The target is a DUF5405 family protein from Enterobacterales.

Target sequence: MRLDIDDRYAITRYKDDYVLNAITSGEHGEPRLAVLAIYQTRVELVSDLLNHATRRAGLADIPALIAETQRLAELCQRAFALPTL

Starting antibody Fv, numbered sequentially along each chain: VH: EVQLVESGGGLVQPGGSLRLSCAASGFTFSRRAMTWVRQAPGKGLEWIGYIVILNGDTYYASWAKSRSTISRDTSKNTVYLQMGSLRAEDMAVYYCARHGEGVLDYIDAWGQGTTVTVSS VL: AIRMTQSPSSFSASTGDRVTITCQASESIGDDLSWYQQKPGKAPKLLIYYANRLQSGVPSRFSGSGSGTDFTLTISSLQPEDFATYYCAQFDYYSSFRTVFGGGTKVEIK

Predicted complex (target, then binder):
Amino acid sequence: MRLDIDDRYAITRYKDDYVLNAITSGEHGEPRLAVLAIYQTRVELVSDLLNHATRRAGLADIPALIAETQRLAELCQRAFALPTL
Amino acid sequence: EVQLVESGGGLVQPGGSLRLSCAASGFTFSRRAMTWVRQAPGKGLEWIGYIVILNGDTYYASWAKSRSTISRDTSKNTVYLQMGSLRAEDMAVYYCARHGEGVLDYIDAWGQGTTVTVSS
Amino acid sequence: AIRMTQSPSSFSASTGDRVTITCQASESIGDDLSWYQQKPGKAPKLLIYYANRLQSGVPSRFSGSGSGTDFTLTISSLQPEDFATYYCAQFDYYSSFRTVFGGGTKVEIK
């Protein structure tokens, strides 16, 4: 069971845990999921995803940083509204 | 508290192999990644590879990939390193280490190490 | 693969000195850099993660700075227990899931 947040991140489940994954390429260019983090709750996952993505992006412009944070938060909200999680 | 206890070090012959164990306690094992790092006498730290405990996925340094296997036994909270075709340059202290909680991008705990000596 | 270059490789200093150690990545790594302290015969210990975040229990005289390719560990007033070897490390969790250590910087008593 997989829910894509955008073209960079996907959420999967392993038993009762939420798994945050990077969408990446394998050695031969094939699509792969690589585990970034494992959480008990959705709140923990969303909090760390927002921090990770904004920290990694290296955005120097504060309006751009806020816009990216808002975009990712909205994508997470839509993803968790789906009944498949 | 958090403990990482390596074992299985000792004297090995050139061309032989090693099998090291790392027993973990004091934390939720299944939510972590674990890494092996070695240090030859008088040298720096050298990453060998790591394992995501949840699903068993492994990643290796390019030099280690052909002769190393990292595995885990979740029922024993234990990570293993097997390495074959040993040479003198494999003589080192071998450390087991744990990655941080949440995003798996730093090491937050280290074992005390186990020493592997390669004889002639 | 990413290479991490530490400088200097070693130096002598006195208690009370301000000490600066640098680490340079061969390509941009954002803030995915950590600093470790190792005393002879002991395991390494985490000091700094995400370039500038102080690990719990680490004295405030330690600080980290930098992003991208150039990173600095600073000890504002060197104490006797700070004579050790310091390593930077990068973990590439975006593309390869590999860890790379710098060569180390040994801080010796003058």

All structures and binding effects here come from computed models of the complex, not from measurement.

## VH V52R + VL D31S

VH V52 in CDR-H2 packs against target V35, while VL D31 in CDR-L1 forms a salt bridge with target R55. What happens with a long basic side chain at the first site and no charge at the second?

Computed binding goes up sharply, and this mutant becomes the parent sequence. VH R52 keeps the V35 contact and hydrogen-bonds to the backbone of target L36, while VL S31 only grazes R55. New hydrogen bonds also link VH V103 to target D48 and VL Y94 to target H52. These gains probably outweigh the lost salt bridge.

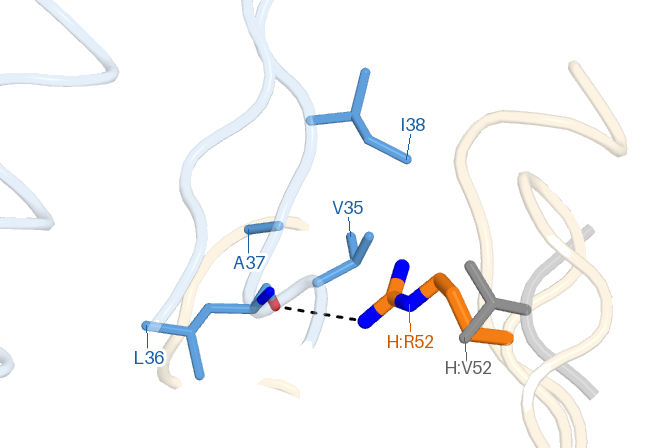
VH V52R beside target V35, L36, A37 and I38, with the old side chain gray, the new one orange and target residues blue. Throughout, dashed lines are the polar contacts of just the one model drawn; only those that persist from model to model count as bonds in the text.

## VL Y93W + F97L

In CDR-L3, VL Y93 packs and hydrogen-bonds with target H52 and R55, and VL F97 rests on target A34 and L36. Can one ring grow while the other gives way to leucine?

The pair is predicted to diminish binding greatly. VL W93 touches target Y9, A22, L36 and H52 but leaves R55, and VL L97 hardly reaches A34. The new packing apparently cannot replace the old.

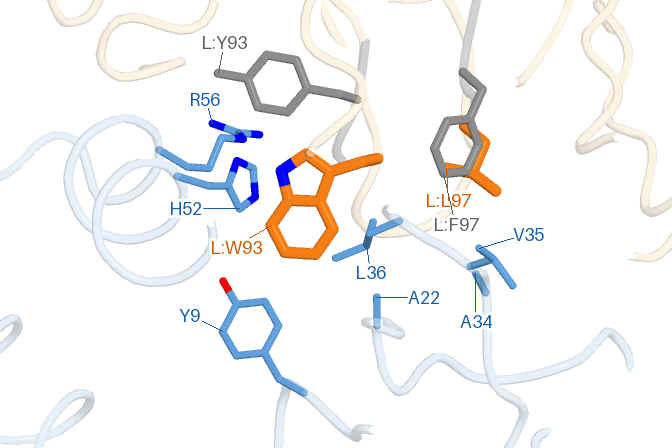
VL Y93W + F97L among target residues including A34, L36 and H52.

## VL Y93H + Y94Q

Next to VL Y93, VL Y94 packs on target H52 and R56 and hydrogen-bonds to their backbone. Would smaller polar residues serve in place of both tyrosines?

Computed binding goes down steeply. VL H93 packs on target H52 and R56 without the tyrosine's hydrogen bonds, and VL Q94 finds no lasting contact. This helix seems to favor broad rings.

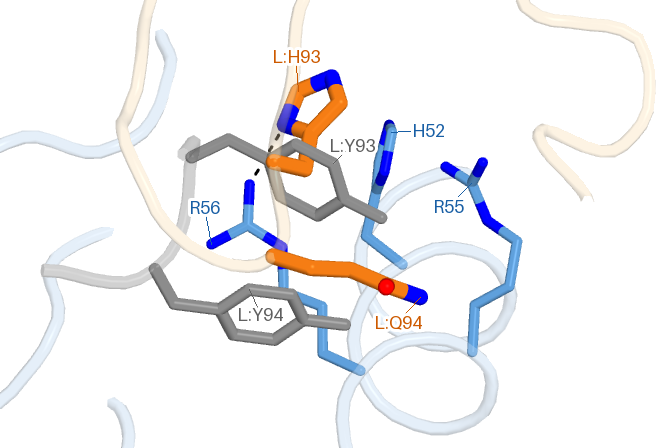
VL Y93H + Y94Q near target H52, R55 and R56.

## VH D57W + Y106W

VH D57 only brushes target L33, and VH Y106 in CDR-H3 has no steady target contact. What do two tryptophans do here?

They are expected to reduce affinity severely, and the model cannot place the antibody reliably. The old contacts do not explain this, though the extra bulk may disturb the loops.

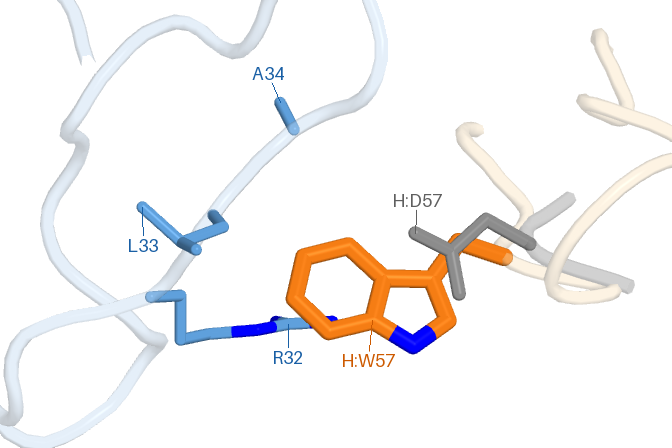
VH D57W near target R32, L33 and A34.

## VH R52Y + D105Q

VH R52 holds target V35 and the L36 backbone, whereas VH D105 has no stable partner on the target. How do two neutral replacements fare?

Computed binding goes down a long way, with no dependable pose. Tyrosine may be unable to reproduce arginine's backbone hydrogen bond, but either substitution could be responsible.

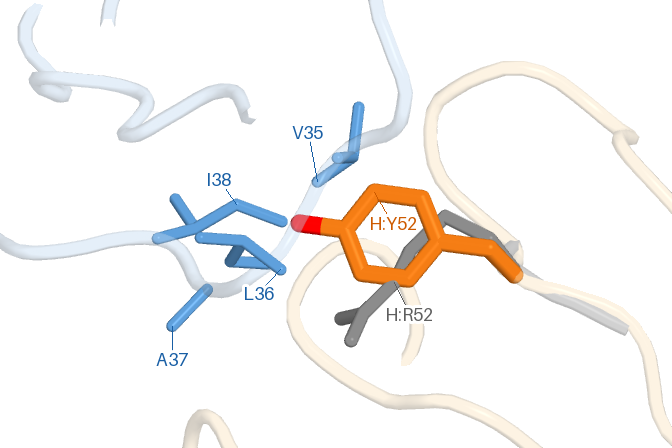
VH R52Y laid onto the parent's pose, beside target V35 to I38.

## VH R52K + VL D32R + Y93P

Besides VH R52 on the target strand and VL Y93 on the helix, this mutant alters VL D32, which forms salt bridges with target R55 and R56. How do a conservative swap, a charge reversal and a proline combine?

Together they are predicted to diminish binding strongly. VH K52 preserves arginine's contacts, but VL R32 loses both salt bridges and VL P93 keeps only a backbone hydrogen bond to target H52. The VL substitutions are the likelier cause.

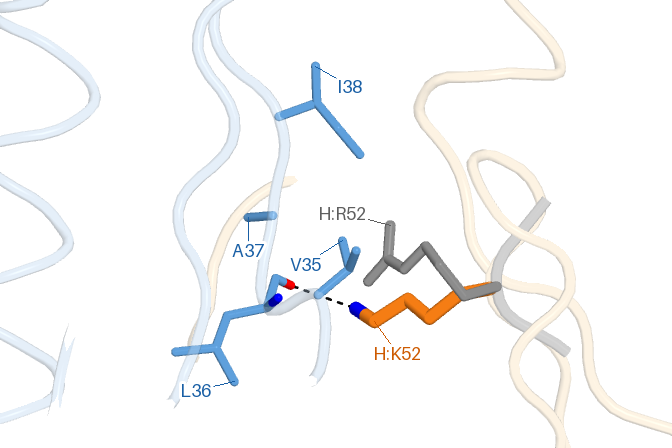
VH R52K beside target V35 to I38.

## VH R31E + Y106R

VH R31 in CDR-H1 pairs with target D17 and packs on I38 and Q40, while VH Y106 makes no regular contact. What if the first turns acidic and the second basic?

Computed binding goes down heavily, and no trustworthy complex emerges. Glutamate facing target D17 would turn attraction into repulsion, a plausible part of the loss.

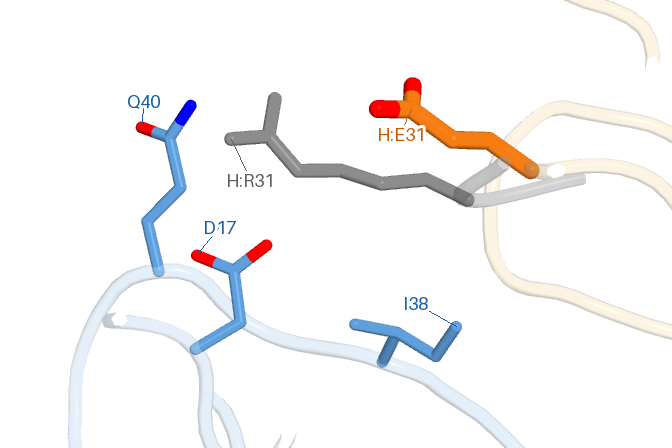
VH R31E near target D17, I38 and Q40.

## VH R52Y + VL Y93W + Y94D

VH R52 grips target V35 and L36, and the two VL tyrosines cover target H52, R55 and R56. Can new rings and an acid near those arginines take over?

Affinity is expected to be much reduced, and the binding pose is uncertain. Altering the strand and helix contacts together probably leaves too little to anchor the antibody.

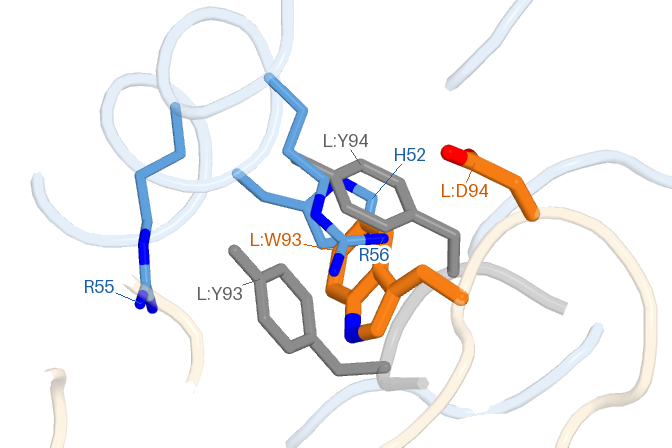
VL Y93W + Y94D laid onto the parent's pose, near target H52, R55 and R56.

## VH L54F + VL Y94G

VH L54 sits against target Y14, V19 and I38, and VL Y94 against target H52 and R56. What comes of adding a ring at one site and removing one at the other?

Computed binding goes down. VH F54 keeps leucine's partners and adds target V35, but VL G94 merely skims target A22 and T24, and VL Y93 loses its hydrogen bond to R55. The weakened helix contact is the likely cost.

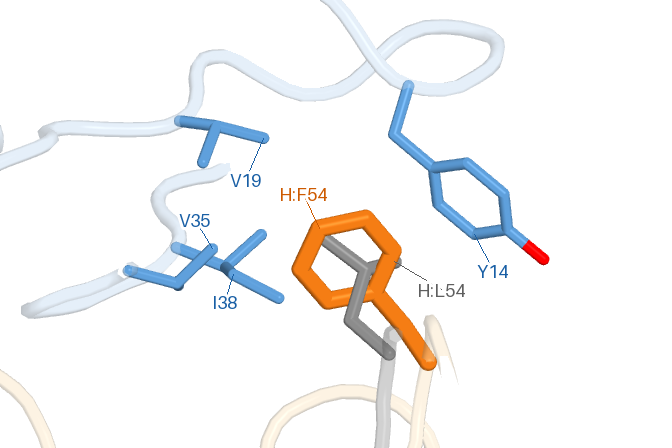
VH L54F among target Y14, V19, V35 and I38.

## VH I107M + VL Y94F

VH I107 in CDR-H3 has no persistent target contact, while VL Y94 both packs and hydrogen-bonds at target H52 and R56. How does a methionine fare alongside the loss of this hydroxyl?

The change is predicted to boost binding, giving a new parent sequence. VL F94 drops the hydrogen bonds but packs on target H52, R55 and R56, suggesting that the ring matters more than the hydroxyl. VH M107 still makes no steady contact, though it could help indirectly.

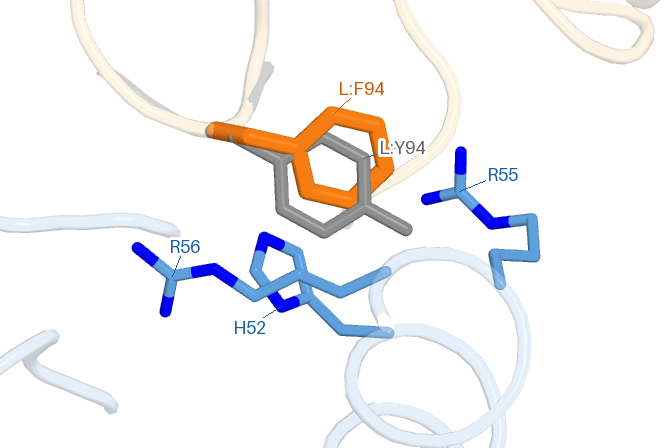
VL Y94F beside target H52, R55 and R56.

## VH D57E + L104R

In this parent, VH D57 forms a salt bridge with target R32, and VH L104 in CDR-H3 lightly touches target N51 and R55. Do longer, charged side chains suit these sites?

They are expected to reduce affinity. VH E57 keeps the salt bridge and VH R104 scarcely meets target R55, so the direct contacts explain little. VL Y93 does lose its backbone hydrogen bond to target H52, which may contribute.

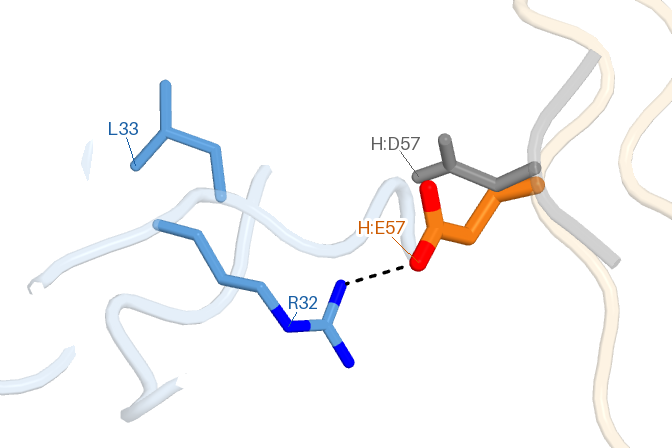
VH D57E near target R32 and L33.

## VH L104R + VL F94A

VH L104 barely meets target N51 and R55, while VL F94 covers target H52, R55 and R56. What if arginine at the first is paired with alanine at the second?

Computed binding goes down. VH R104 gains a salt bridge with target D48, but VL A94 only brushes target T24 and R56. The lost ring packing probably costs more than the bridge supplies.

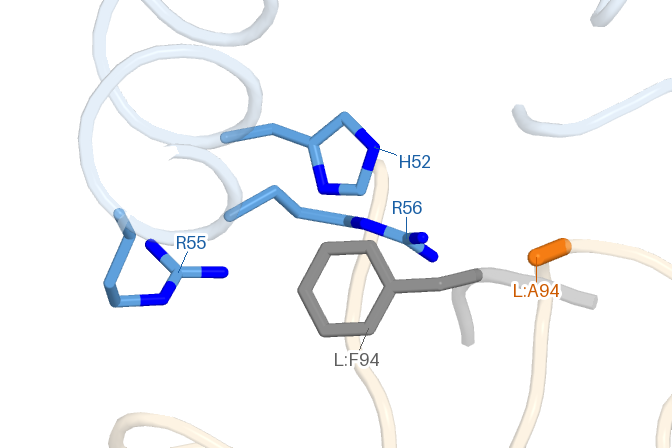
VL F94A near target H52, R55 and R56.

## VL D32T + F94I

VL D32 pairs with target R55, close to where VL F94 lies on the helix. Can two branched side chains stand in for the acid and the ring?

A large drop in binding is predicted. VL T32 packs on target R56 without a salt bridge, VL I94 makes only glancing contacts, and VL R53 now lies near the like-charged target R55. Hydrophobicity alone seems insufficient at VL 94.

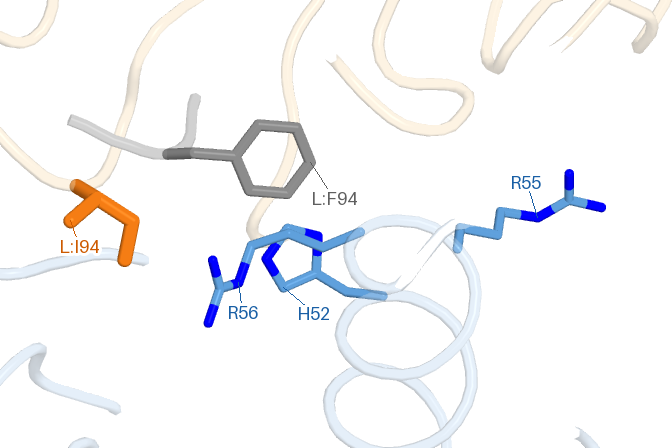
VL F94I near target H52, R55 and R56.

## VH R31D + VL D32S + Y93K

VH R31 and VL D32 form salt bridges with target D17 and R55, respectively, and VL Y93 contacts target L36 and H52. How does the interface respond when all three change charge?

Computed binding goes down drastically, and the model settles on no convincing pose. Both salt bridges are presumably lost, and lysine would add positive charge near the target's arginines.

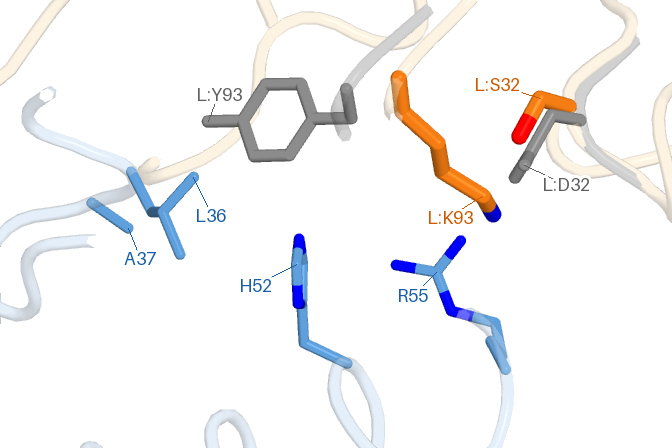
VL Y93K + D32S laid onto the parent's pose, near target L36, A37, H52 and R55.

## VH R52I + VL F94G

VH R52 meets target V35 and L36, and VL F94 meets target H52, R55 and R56. Will smaller residues do?

The mutant is expected to reduce affinity greatly and cannot be positioned with confidence. Isoleucine's side chain cannot hydrogen-bond and glycine has no ring to pack, so both patches probably suffer.

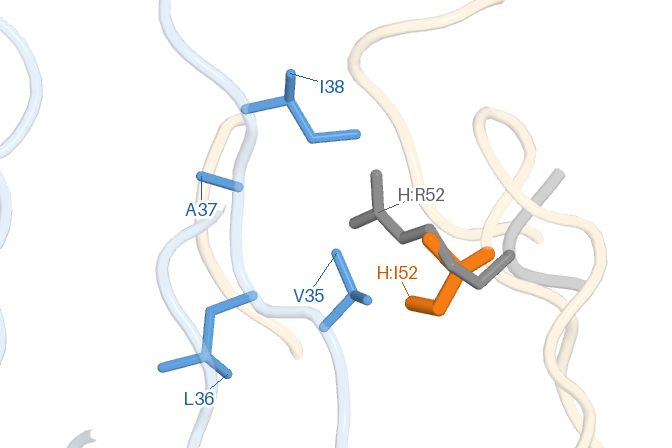
VH R52I beside target V35 to I38.

## VH G100H + L104R + VL S31D

Neither VH G100 in CDR-H3 nor VL S31 contacts the target steadily, and VH L104 just grazes target N51 and R55. What follows from enlarging both VH residues and restoring the original VL aspartate?

Computed binding goes up, and this mutant becomes the parent sequence. VL D31 regains its salt bridge with target R55, VH R104 packs on R55 despite their like charges, and VH H100 has no steady contact. The restored acid may drive the gain and make the arginine tolerable, but no mutant separates the three.

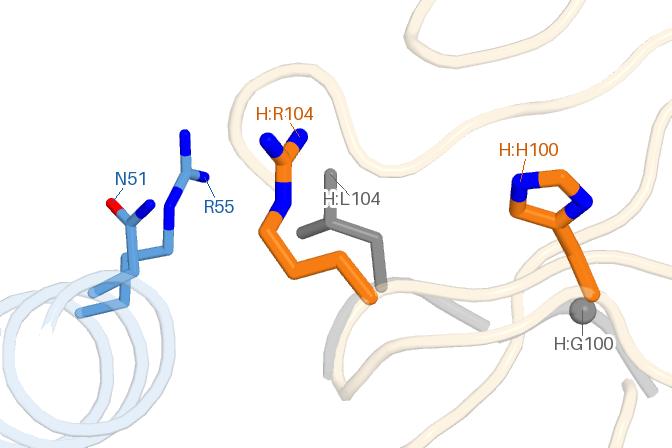
VH L104R + G100H near target N51 and R55.

## What the target wants

The best design overall carries VH V52R + G100H + L104R + I107M and VL Y94F. It has a confidently modelled interface and is predicted to bind far better than the starting antibody.

Final sequence: VH: EVQLVESGGGLVQPGGSLRLSCAASGFTFSRRAMTWVRQAPGKGLEWIGYIRILNGDTYYASWAKSRSTISRDTSKNTVYLQMGSLRAEDMAVYYCARHHEGVRDYMDAWGQGTTVTVSS VL: AIRMTQSPSSFSASTGDRVTITCQASESIGDDLSWYQQKPGKAPKLLIYYANRLQSGVPSRFSGSGSGTDFTLTISSLQPEDFATYYCAQFDYFSSFRTVFGGGTKVEIK

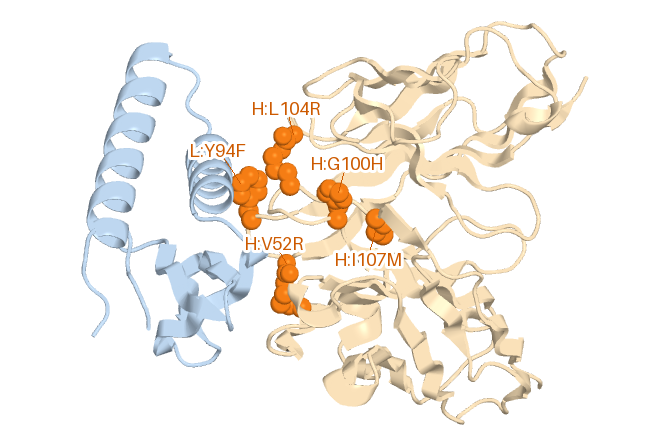
The final complex, with the target pale blue, the binder pale orange and side chains that differ from the start as orange spheres.

Along the target's strands, the predictions favor arginine at VH 52 to bond with the L36 backbone, and a hydrophobic residue at VH 54 against Y14, V19 and I38. They also favor VH R31 opposite target D17, an acid at VH 57 opposite target R32, and VL F97 on target L36.

On the helix, they favor tyrosine at VL 93 against target H52 and an aromatic ring at VL 94 across H52, R55 and R56. Target R55 is best met by acids at VL 32 and, less critically, VL 31, while VH V103 packs on target D48 and H52.

The predictions argue against an acid at VH 31, tyrosine or isoleucine at VH 52, replacing VL D32 or Y93, and a nonaromatic residue at VL 94. Because every mutant combines substitutions, each single-position preference remains an inference.